# Reading the interface of a minibinder and a DUF2808 protein

The target is a DUF2808 domain-containing protein from Cyanobacteriota.

Target sequence: MRAYFAAAFAAASAATLCSTTLIAGLAPVQAQTCQFLAPVGGNGTTNIVLKTVGPGNPFGRPNWNTDFFVTQPYAIYKFFFTADSSVSATYPIQGYLKFTDGSNLQVINESFAPQMGTGRMWGPFPAIPGKTVSQLNFKIGASADQAATGFTYRISTMGCN

Starting binder sequence: DEEDKQVQNLVDFFKQVYQLVKSGQIESWTREDVEKHRDFISELIRDNRSRISDSDLDALRDLIRMFEDRLKELDQ

In silico complex, binder last:
Amino acid sequence: MRAYFAAAFAAASAATLCSTTLIAGLAPVQAQTCQFLAPVGGNGTTNIVLKTVGPGNPFGRPNWNTDFFVTQPYAIYKFFFTADSSVSATYPIQGYLKFTDGSNLQVINESFAPQMGTGRMWGPFPAIPGKTVSQLNFKIGASADQAATGFTYRISTMGCN
Amino acid sequence: DEEDKQVQNLVDFFKQVYQLVKSGQIESWTREDVEKHRDFISELIRDNRSRISDSDLDALRDLIRMFEDRLKELDQ
Repeated sequence: MRAYFAAAFAAASAATLCSTTLIAGLAPVQAQTCQFLAPVGGNGTTNIVLKTVGPGNPFGRPNWNTDFFVTQPYAIYKFFFTADSSVSATYPIQGYLKFTDGSNLQVINESFAPQMGTGRMWGPFPAIPGKTVSQLNFKIGASADQAATGFTYRISTMGCN
Repeated sequence: DEEDKQVQNLVDFFKQVYQLVKSGQIESWTREDVEKHRDFISELIRDNRSRISDSDLDALRDLIRMFEDRLKELDQ
């Protein structure tokens, strides 16, 4: 579906930018190496996080955020999402690159009504020199419809060189 | 549709990069980093022109010009 960006990125667009290829320098062919990033609070068995959107909690933290460690520099970052259930509500979705200096950059800001089996990909987002990424954050929820809890999804992230 | 959203996400990302470059961040970038980002944006524009508004295109072209000016500075 995103062949336009996927072709640019599948052709190792980040590695292409680093390549010594003699083609015009705009689309060099390079193998891309990607790593699924480990979730904060994970138990080490998988880097794909399965979650169910919970209600808001005025006395505690809702479960709307998922963070992933970045333990080495990468040239690009990606988010992957799969809906594991269907709901008739619309959910706000945000994603961030979080930097070691305490700042962040919003890279996802949209809303959608998920249908089971729907996959989304965001990125590749090139690294910004001088802004070292420490984590990727994904946030979904709450819906404005209070009855719209219980949506189940998978979220994962990658760094690629 | 979905391609439009993905293009807009990248355009919005580079508009934020533009603000960083305008604030002087580019002075810490290597030549290679400047070239990579310029080339990425050039390809984005070439392949997706019809999905990019005229005002966003102006911002992206301004960013490319700042990268090209920096590369000229690095050549001296």

Nothing here is measured: every structure and every effect on binding is a computed prediction.

## The first helix and the loop after it

Problem: Is the F14I, Q25I, K36V mutant predicted to bind more tightly than the starting design, our first incumbent?

Solution: No, far less tightly. In the incumbent, Phe14 rests on target Pro126, Gln25 hydrogen-bonds to the backbone of target Pro129, and Lys36 has no steady partner. The mutant cannot be placed reliably, and no single substitution can be blamed.

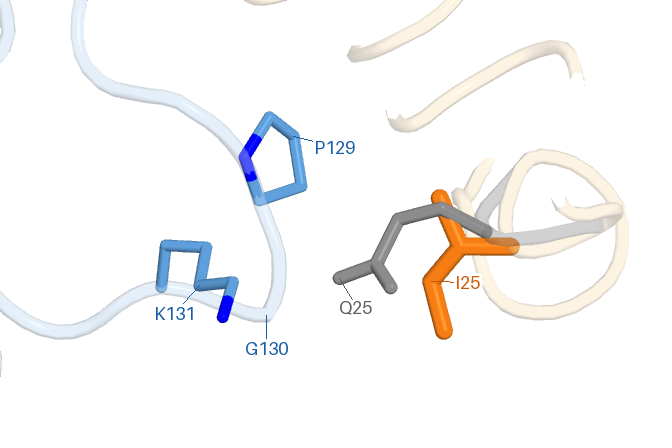
Q25I, overlaid on the earlier pose near target Pro129, Gly130 and Lys131, with the old side chain gray, the new one orange and target residues blue. Only one of the repeated predictions is pictured each time, with dashes for its possible hydrogen bonds; the text goes by what most predictions agree on, which may be fewer bonds.

Problem: Does the F13M mutant hold on to the target more tightly?

Solution: Seemingly yes, by prediction, and it becomes the incumbent. Like the phenylalanine, binder Met13 covers a hydrophobic patch of target Leu105, Val107, Phe125, Pro126 and Ile128. Binder Lys5 and Asn9 gain hydrogen bonds to the target backbone at Ser111 and Asn109, while binder Leu20 leaves target Ile128. Flexible methionine may let the helix settle differently.

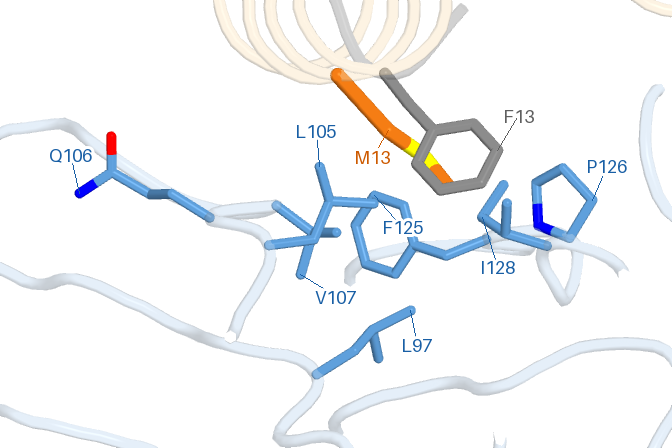
F13M among target Leu105, Val107, Phe125, Pro126 and Ile128.

## Along the second helix

Problem: Is K36H an upgrade over the incumbent?

Solution: No, it is a large predicted downgrade. Binder Lys36 makes no lasting target contact, yet with histidine there the pose becomes uncertain. The contacts do not explain why.

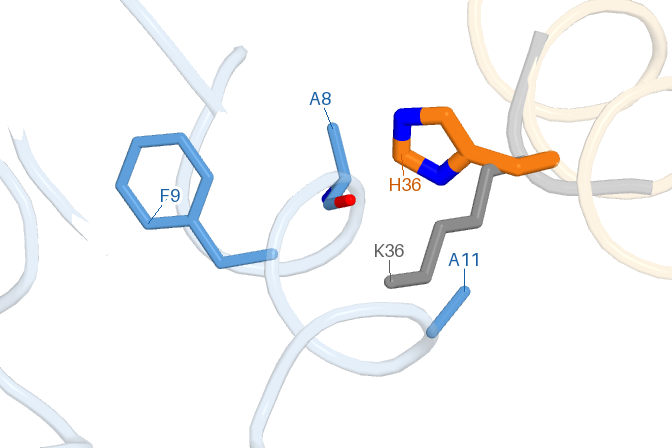
K36H with target Ala8, Phe9 and Ala11.

Problem: Suppose someone claims that the E43D mutant binds better than the incumbent. Do you agree?

Solution: Disagree; it is predicted to be about equal, so the binder keeps Glu43. Aspartate carries the same charge on a shorter side chain. The pose shifts, but neither residue steadily touches the target.

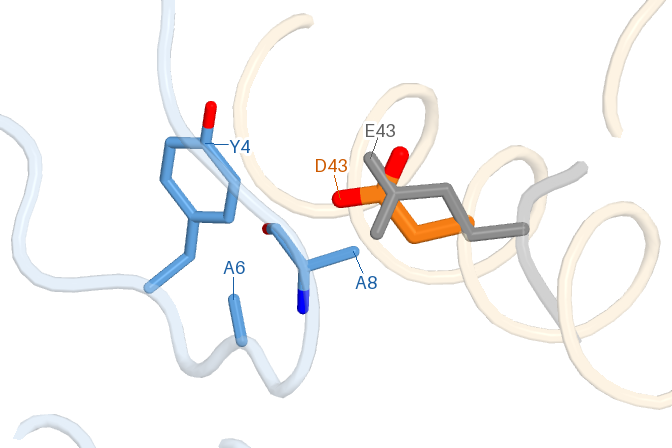
E43D with target Tyr4, Ala6 and Ala8.

Problem: Is the E3I, D33I, D47Y mutant worth synthesizing for tighter binding?

Solution: No, it is expected to bind far worse. Binder Asp33 lies against target Pro129, while binder Glu3, on the first helix, and Asp47 have no regular partners. No convincing complex emerges once all three change. Trading acids for hydrophobic side chains may disturb the binder's surface, though their separate effects are unknown.

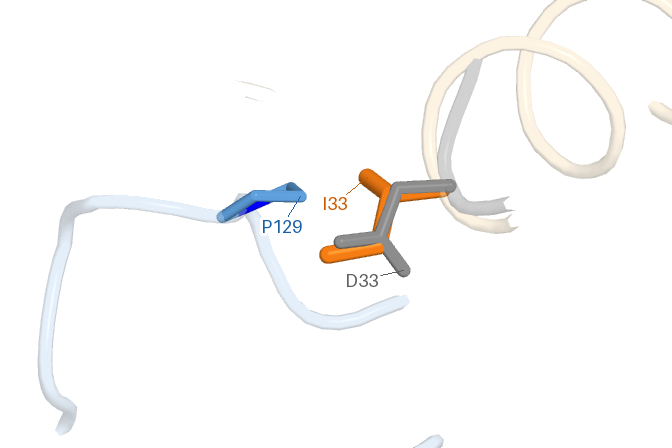
D33I, overlaid on the earlier pose beside target Pro129.

## The target's stretch from Met121 to Pro129

Problem: Does the Q6Y, D33Y, K36V mutant bind more tightly than the incumbent?

Solution: No, its modelled binding is far weaker. The incumbent's Gln6, on the first helix, hydrogen-bonds to the backbone of target Met121 and leans on target Trp122, while its Asp33 meets target Pro129. Bulky tyrosines might fit poorly there, but three substitutions and an unresolved pose leave the cause open.

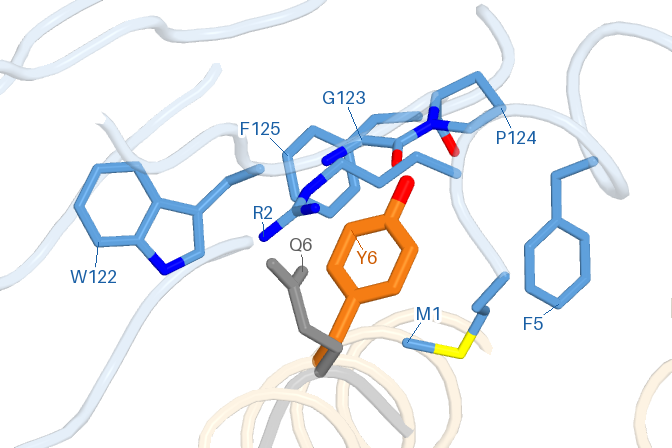
Q6Y, overlaid on the earlier pose near target Trp122, Gly123, Pro124 and Phe125.

Problem: Does the M13A mutant grip the target more firmly?

Solution: Seemingly not; its predicted grip loosens greatly. Binder Met13 spans the target's hydrophobic patch, and the mutant finds no dependable position. Alanine's lone methyl group probably cannot fill the space that methionine leaves.

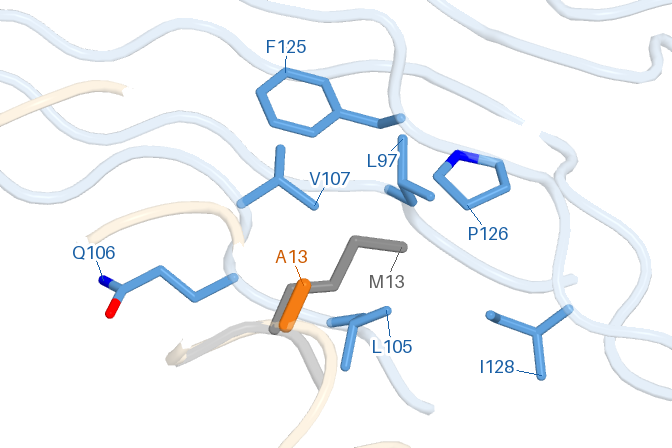
M13A, overlaid on the earlier pose among target Leu105, Val107, Phe125 and Ile128.

Problem: Are E3A, Q6I and W29L together an upgrade?

Solution: No, they are a steep computed downgrade, with no trustworthy pose. Isoleucine cannot make the side-chain hydrogen bond from binder Gln6 to target Met121. Trp29, in the binder's loop, normally covers target Pro129 and hydrogen-bonds to its backbone, while binder Glu3 has no steady contact. The blame cannot be divided among the three.

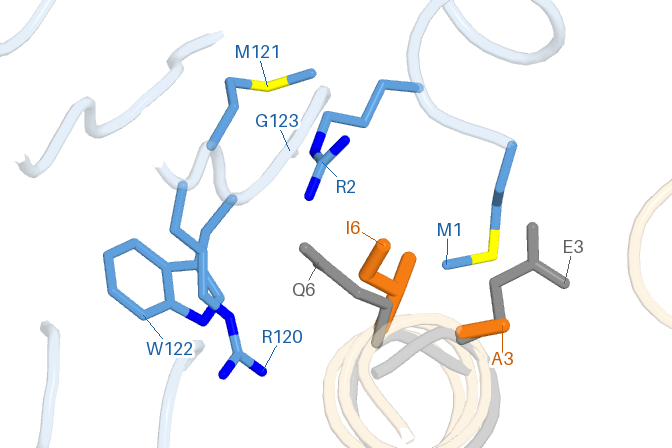
Q6I and E3A, overlaid on the earlier pose near target Arg120, Met121 and Trp122.

Problem: The claim is that W29I alone makes a better binder. Agree or disagree?

Solution: Disagree; it is predicted to bind far worse. Without Trp29 packing and hydrogen-bonding at target Pro129, the binder has no clear placement. Isoleucine is also hydrophobic, so this site seems to need more: perhaps tryptophan's broad ring, its hydrogen-bond donor, or both.

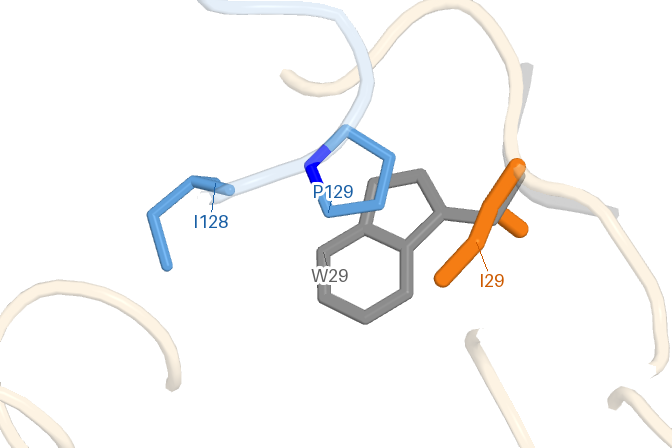
W29I, overlaid on the earlier pose beside target Ile128 and Pro129.

Problem: If tighter binding is the goal, is the L44H mutant worth making?

Solution: No, predicted binding is far worse, and the pose is undetermined. Binder Leu44 has no steady target contact to lose. A polar ring might upset the second helix's packing within the binder, but that is conjecture.

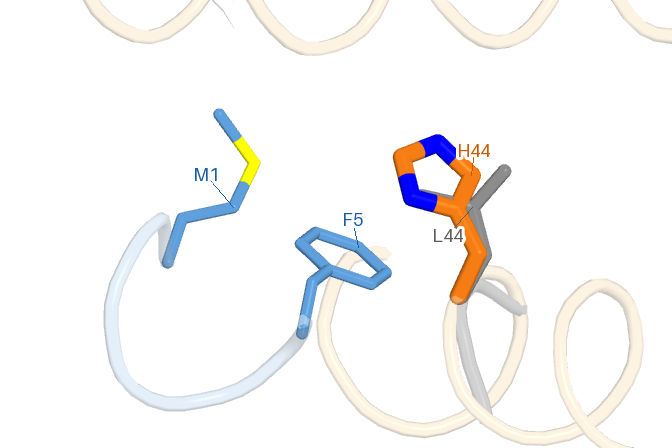
L44H, overlaid on the earlier pose near target Met1 and Phe5.

## Around target Pro126

Problem: Does the K36F mutant bind more tightly than the incumbent?

Solution: Yes, more tightly in the prediction, and the new incumbent carries both F13M and K36F. Where lysine had no stable contact, binder Phe36 grazes target Ala75, Ile76 and Pro126. The pose shifts, and binder Met13 loses target Ile128. This nonpolar surface may suit phenylalanine better than lysine or histidine, although such light contact is thin evidence.

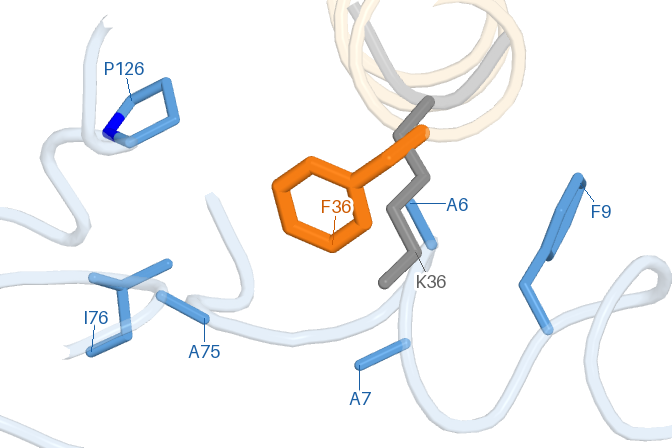
K36F with target Ala75, Ile76 and Pro126.

Problem: Does the M13Y mutant hold the target more tightly?

Solution: Seemingly not; its modelled hold weakens, and Met13 stays. Binder Tyr13 keeps methionine's partners, adds target Leu97 and Ile128, and hydrogen-bonds to the backbone of target Pro126. Binder Leu20 and Phe36 also gain packing, against target Ile128 and Pro126 respectively. These gains do not explain a loss; burying the hydroxyl may cost more than its bond repays.

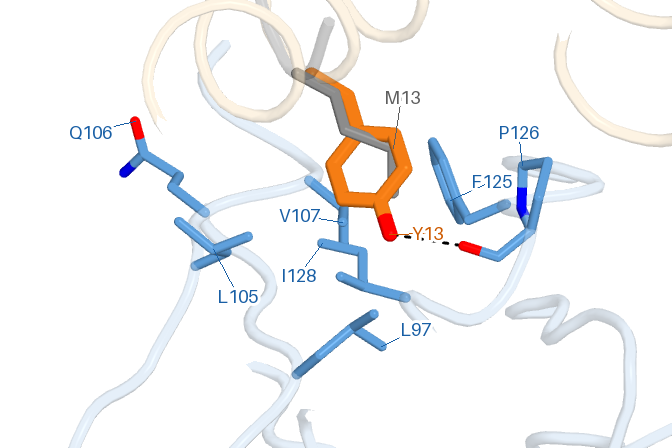
M13Y among target Leu97, Leu105, Val107, Phe125, Pro126 and Ile128.

## The two ends, at target Arg120 and Pro129

Problem: Is the Q6Y, E43M, L44K mutant an upgrade?

Solution: No, it is a severe predicted downgrade and cannot be positioned with confidence. In this incumbent, Gln6 engages target Met121 and Trp122, Glu43 touches target Phe5, and Leu44 still lacks a target partner. The earlier L44H result makes binder position 44 one suspect among the three.

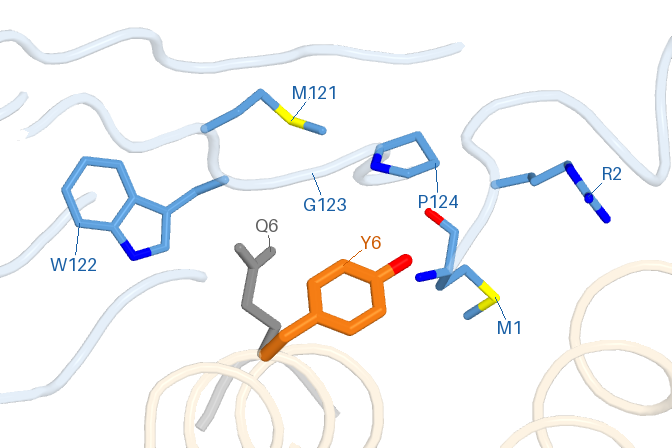
Q6Y, overlaid on the earlier pose near target Met121, Trp122 and Gly123.

Problem: Would you agree that the Q6F, Q25Y, H37I mutant is a better binder than the incumbent?

Solution: Disagree; its computed binding is far worse, with no settled arrangement. Binder His37 lies against target Pro126 and Pro129 and hydrogen-bonds to the backbone of target Ala127. Binder Gln6 bonds to target Met121, while binder Gln25 only brushes target Pro129 to Lys131. Losing two hydrogen-bonding side chains is a plausible cause, though neither loss is tested alone.

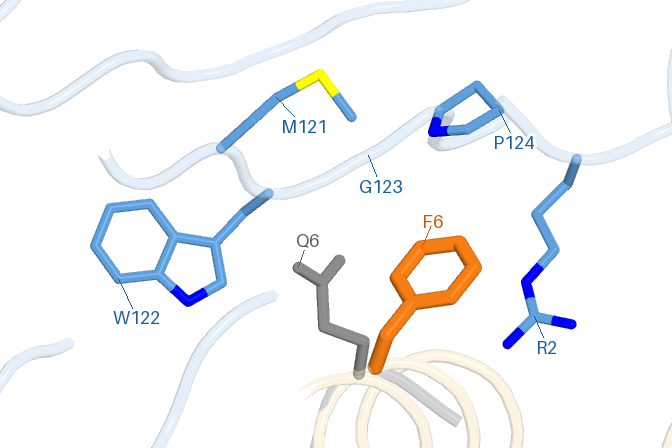
Q6F with target Met121, Trp122, Gly123 and Pro124.

Problem: Is the W29Y mutant worth synthesizing to tighten binding?

Solution: No, it is expected to bind far more weakly. Binder Trp29 still packs and hydrogen-bonds at target Pro129, whereas tyrosine yields no credible pose. Even an aromatic ring with a donor falls short, suggesting that tryptophan's particular size and geometry matter.

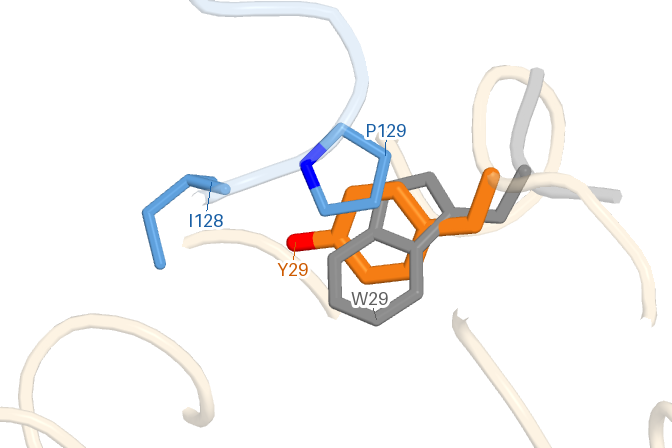
W29Y, overlaid on the earlier pose beside target Ile128 and Pro129.

Problem: Does the E2K mutant bind more tightly than the incumbent?

Solution: No, it is predicted to bind far less tightly. Binder Glu2, at the start of the first helix, sits against target Arg120, and with lysine the placement becomes doubtful. Repulsion between two positive side chains is the likely reason.

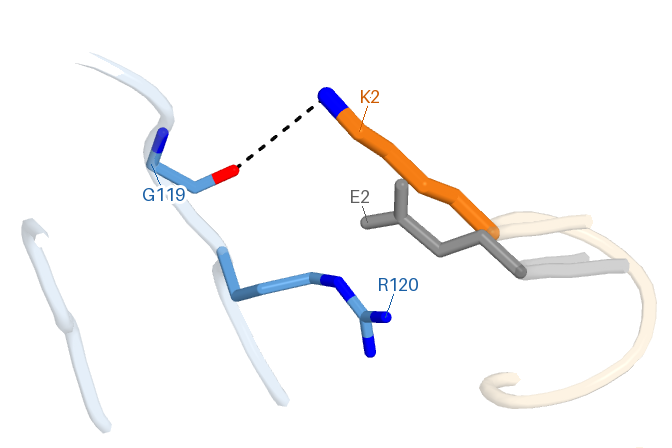
E2K with target Gly119 and Arg120.

## The middle of the first helix

Problem: With Phe36 now in the binder, does M13A strengthen its grip?

Solution: Seemingly not; the predicted grip is again far looser. Binder Met13 covers target Leu105, Val107, Phe125 and Pro126, and alanine gives no well-defined complex. Binder Phe36 apparently cannot compensate for leaving this patch unfilled.

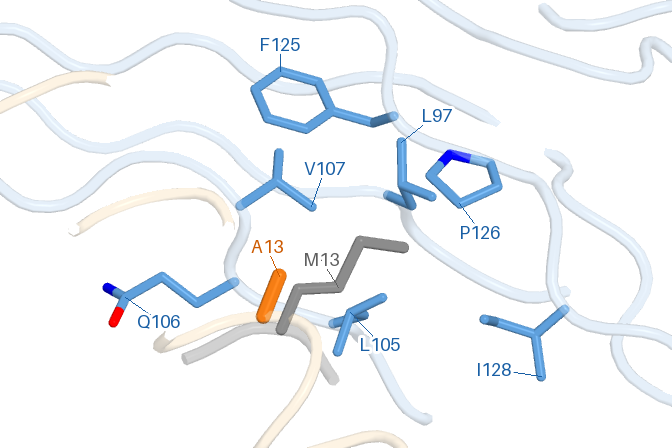
M13A among target Leu105, Val107, Phe125 and Pro126.

Problem: Is the M13F, F14H, I41V mutant an upgrade over the incumbent?

Solution: Yes, it is a large predicted upgrade and takes over as incumbent. Binder Phe13 keeps methionine's contacts and also reaches target Ile128. Binder His14 rests on target Pro126 as phenylalanine did, and binder position 41 has no steady target contact before or after.

Elsewhere, binder Asn9 moves its hydrogen bond from the backbone of target Asn109 to that of Val107 and meets target Phe125, while binder Leu10 gains target Gly123. Binder Lys5 and Gln6 lose their packing against target Glu110 and Trp122. No substitution earns the credit alone. Since methionine earlier beat phenylalanine at position 13, either that preference depends on context or the other substitutions outweigh it.

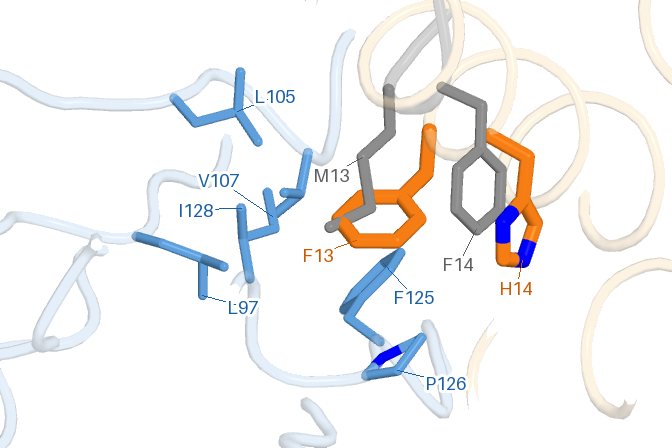
M13F and F14H with target Leu105, Val107, Phe125, Pro126 and Ile128.

Problem: Consider the claim that the Q16I mutant binds better than the incumbent. Agree or disagree?

Solution: Disagree; its modelled binding is far worse. Binder Gln16 lies against target Leu105 and hydrogen-bonds to the backbone of target Gln106, while the mutant has no reliable pose. Isoleucine could offer packing, but its side chain cannot form that bond, which may explain the loss.

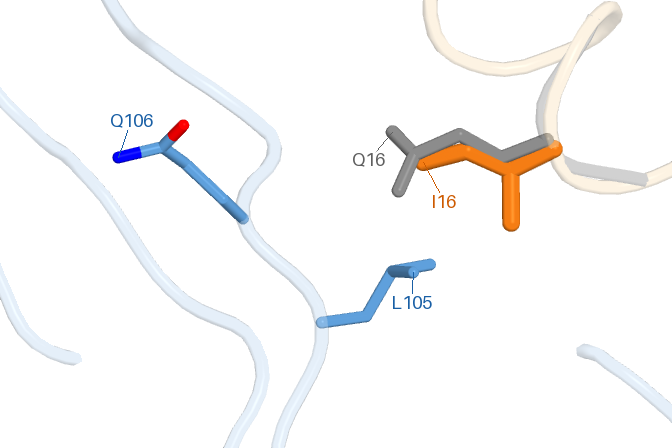
Q16I, overlaid on the earlier pose beside target Leu105 and Gln106.

## The whole interface

The best design is the incumbent produced by M13F, F14H and I41V, and it is predicted to bind far better than the start, with a confidently modelled interface. Because position 13 returns to phenylalanine, its net substitutions are F14H, K36F and I41V.

Final binder sequence: DEEDKQVQNLVDFHKQVYQLVKSGQIESWTREDVEFHRDFVSELIRDNRSRISDSDLDALRDLIRMFEDRLKELDQ

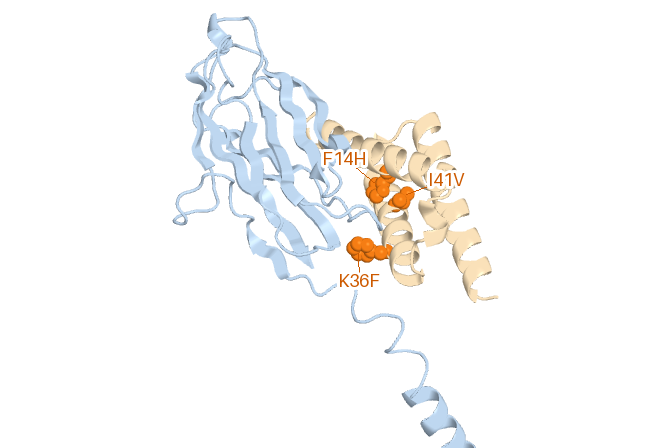
The final complex, with the target pale blue, the binder pale orange and side chains that differ from the start as orange spheres.

What does this target want? The predictions favor a large nonpolar side chain at binder position 13, phenylalanine or methionine, over target Leu105, Val107, Phe125, Pro126 and Ile128. Binder Leu10, Val17 and Leu20 extend that packing along the first helix. They also favor tryptophan at binder position 29 against target Pro129, and phenylalanine at 36, which in the final design joins binder Phe40 against target Ile76 and Pro126.

Around this hydrophobic center, the favored design hydrogen-bonds to the target's backbone: binder Gln6, Asn9, Gln16 and His37 reach target Met121, Val107, Gln106 and Ala127 respectively. Of these, only Gln16 is tested alone. Binder Glu2 adds a salt bridge to target Arg120, and binder His14 and Val41 are supported only as a set with Phe13.

In the binder, the predictions argue against alanine or tyrosine at 13, isoleucine at 16, smaller replacements for Trp29, a positive charge at 2, and histidine at 36 or 44. They also warn that more contacts need not mean better binding, and that a residue with no steady target contact is not necessarily free to change.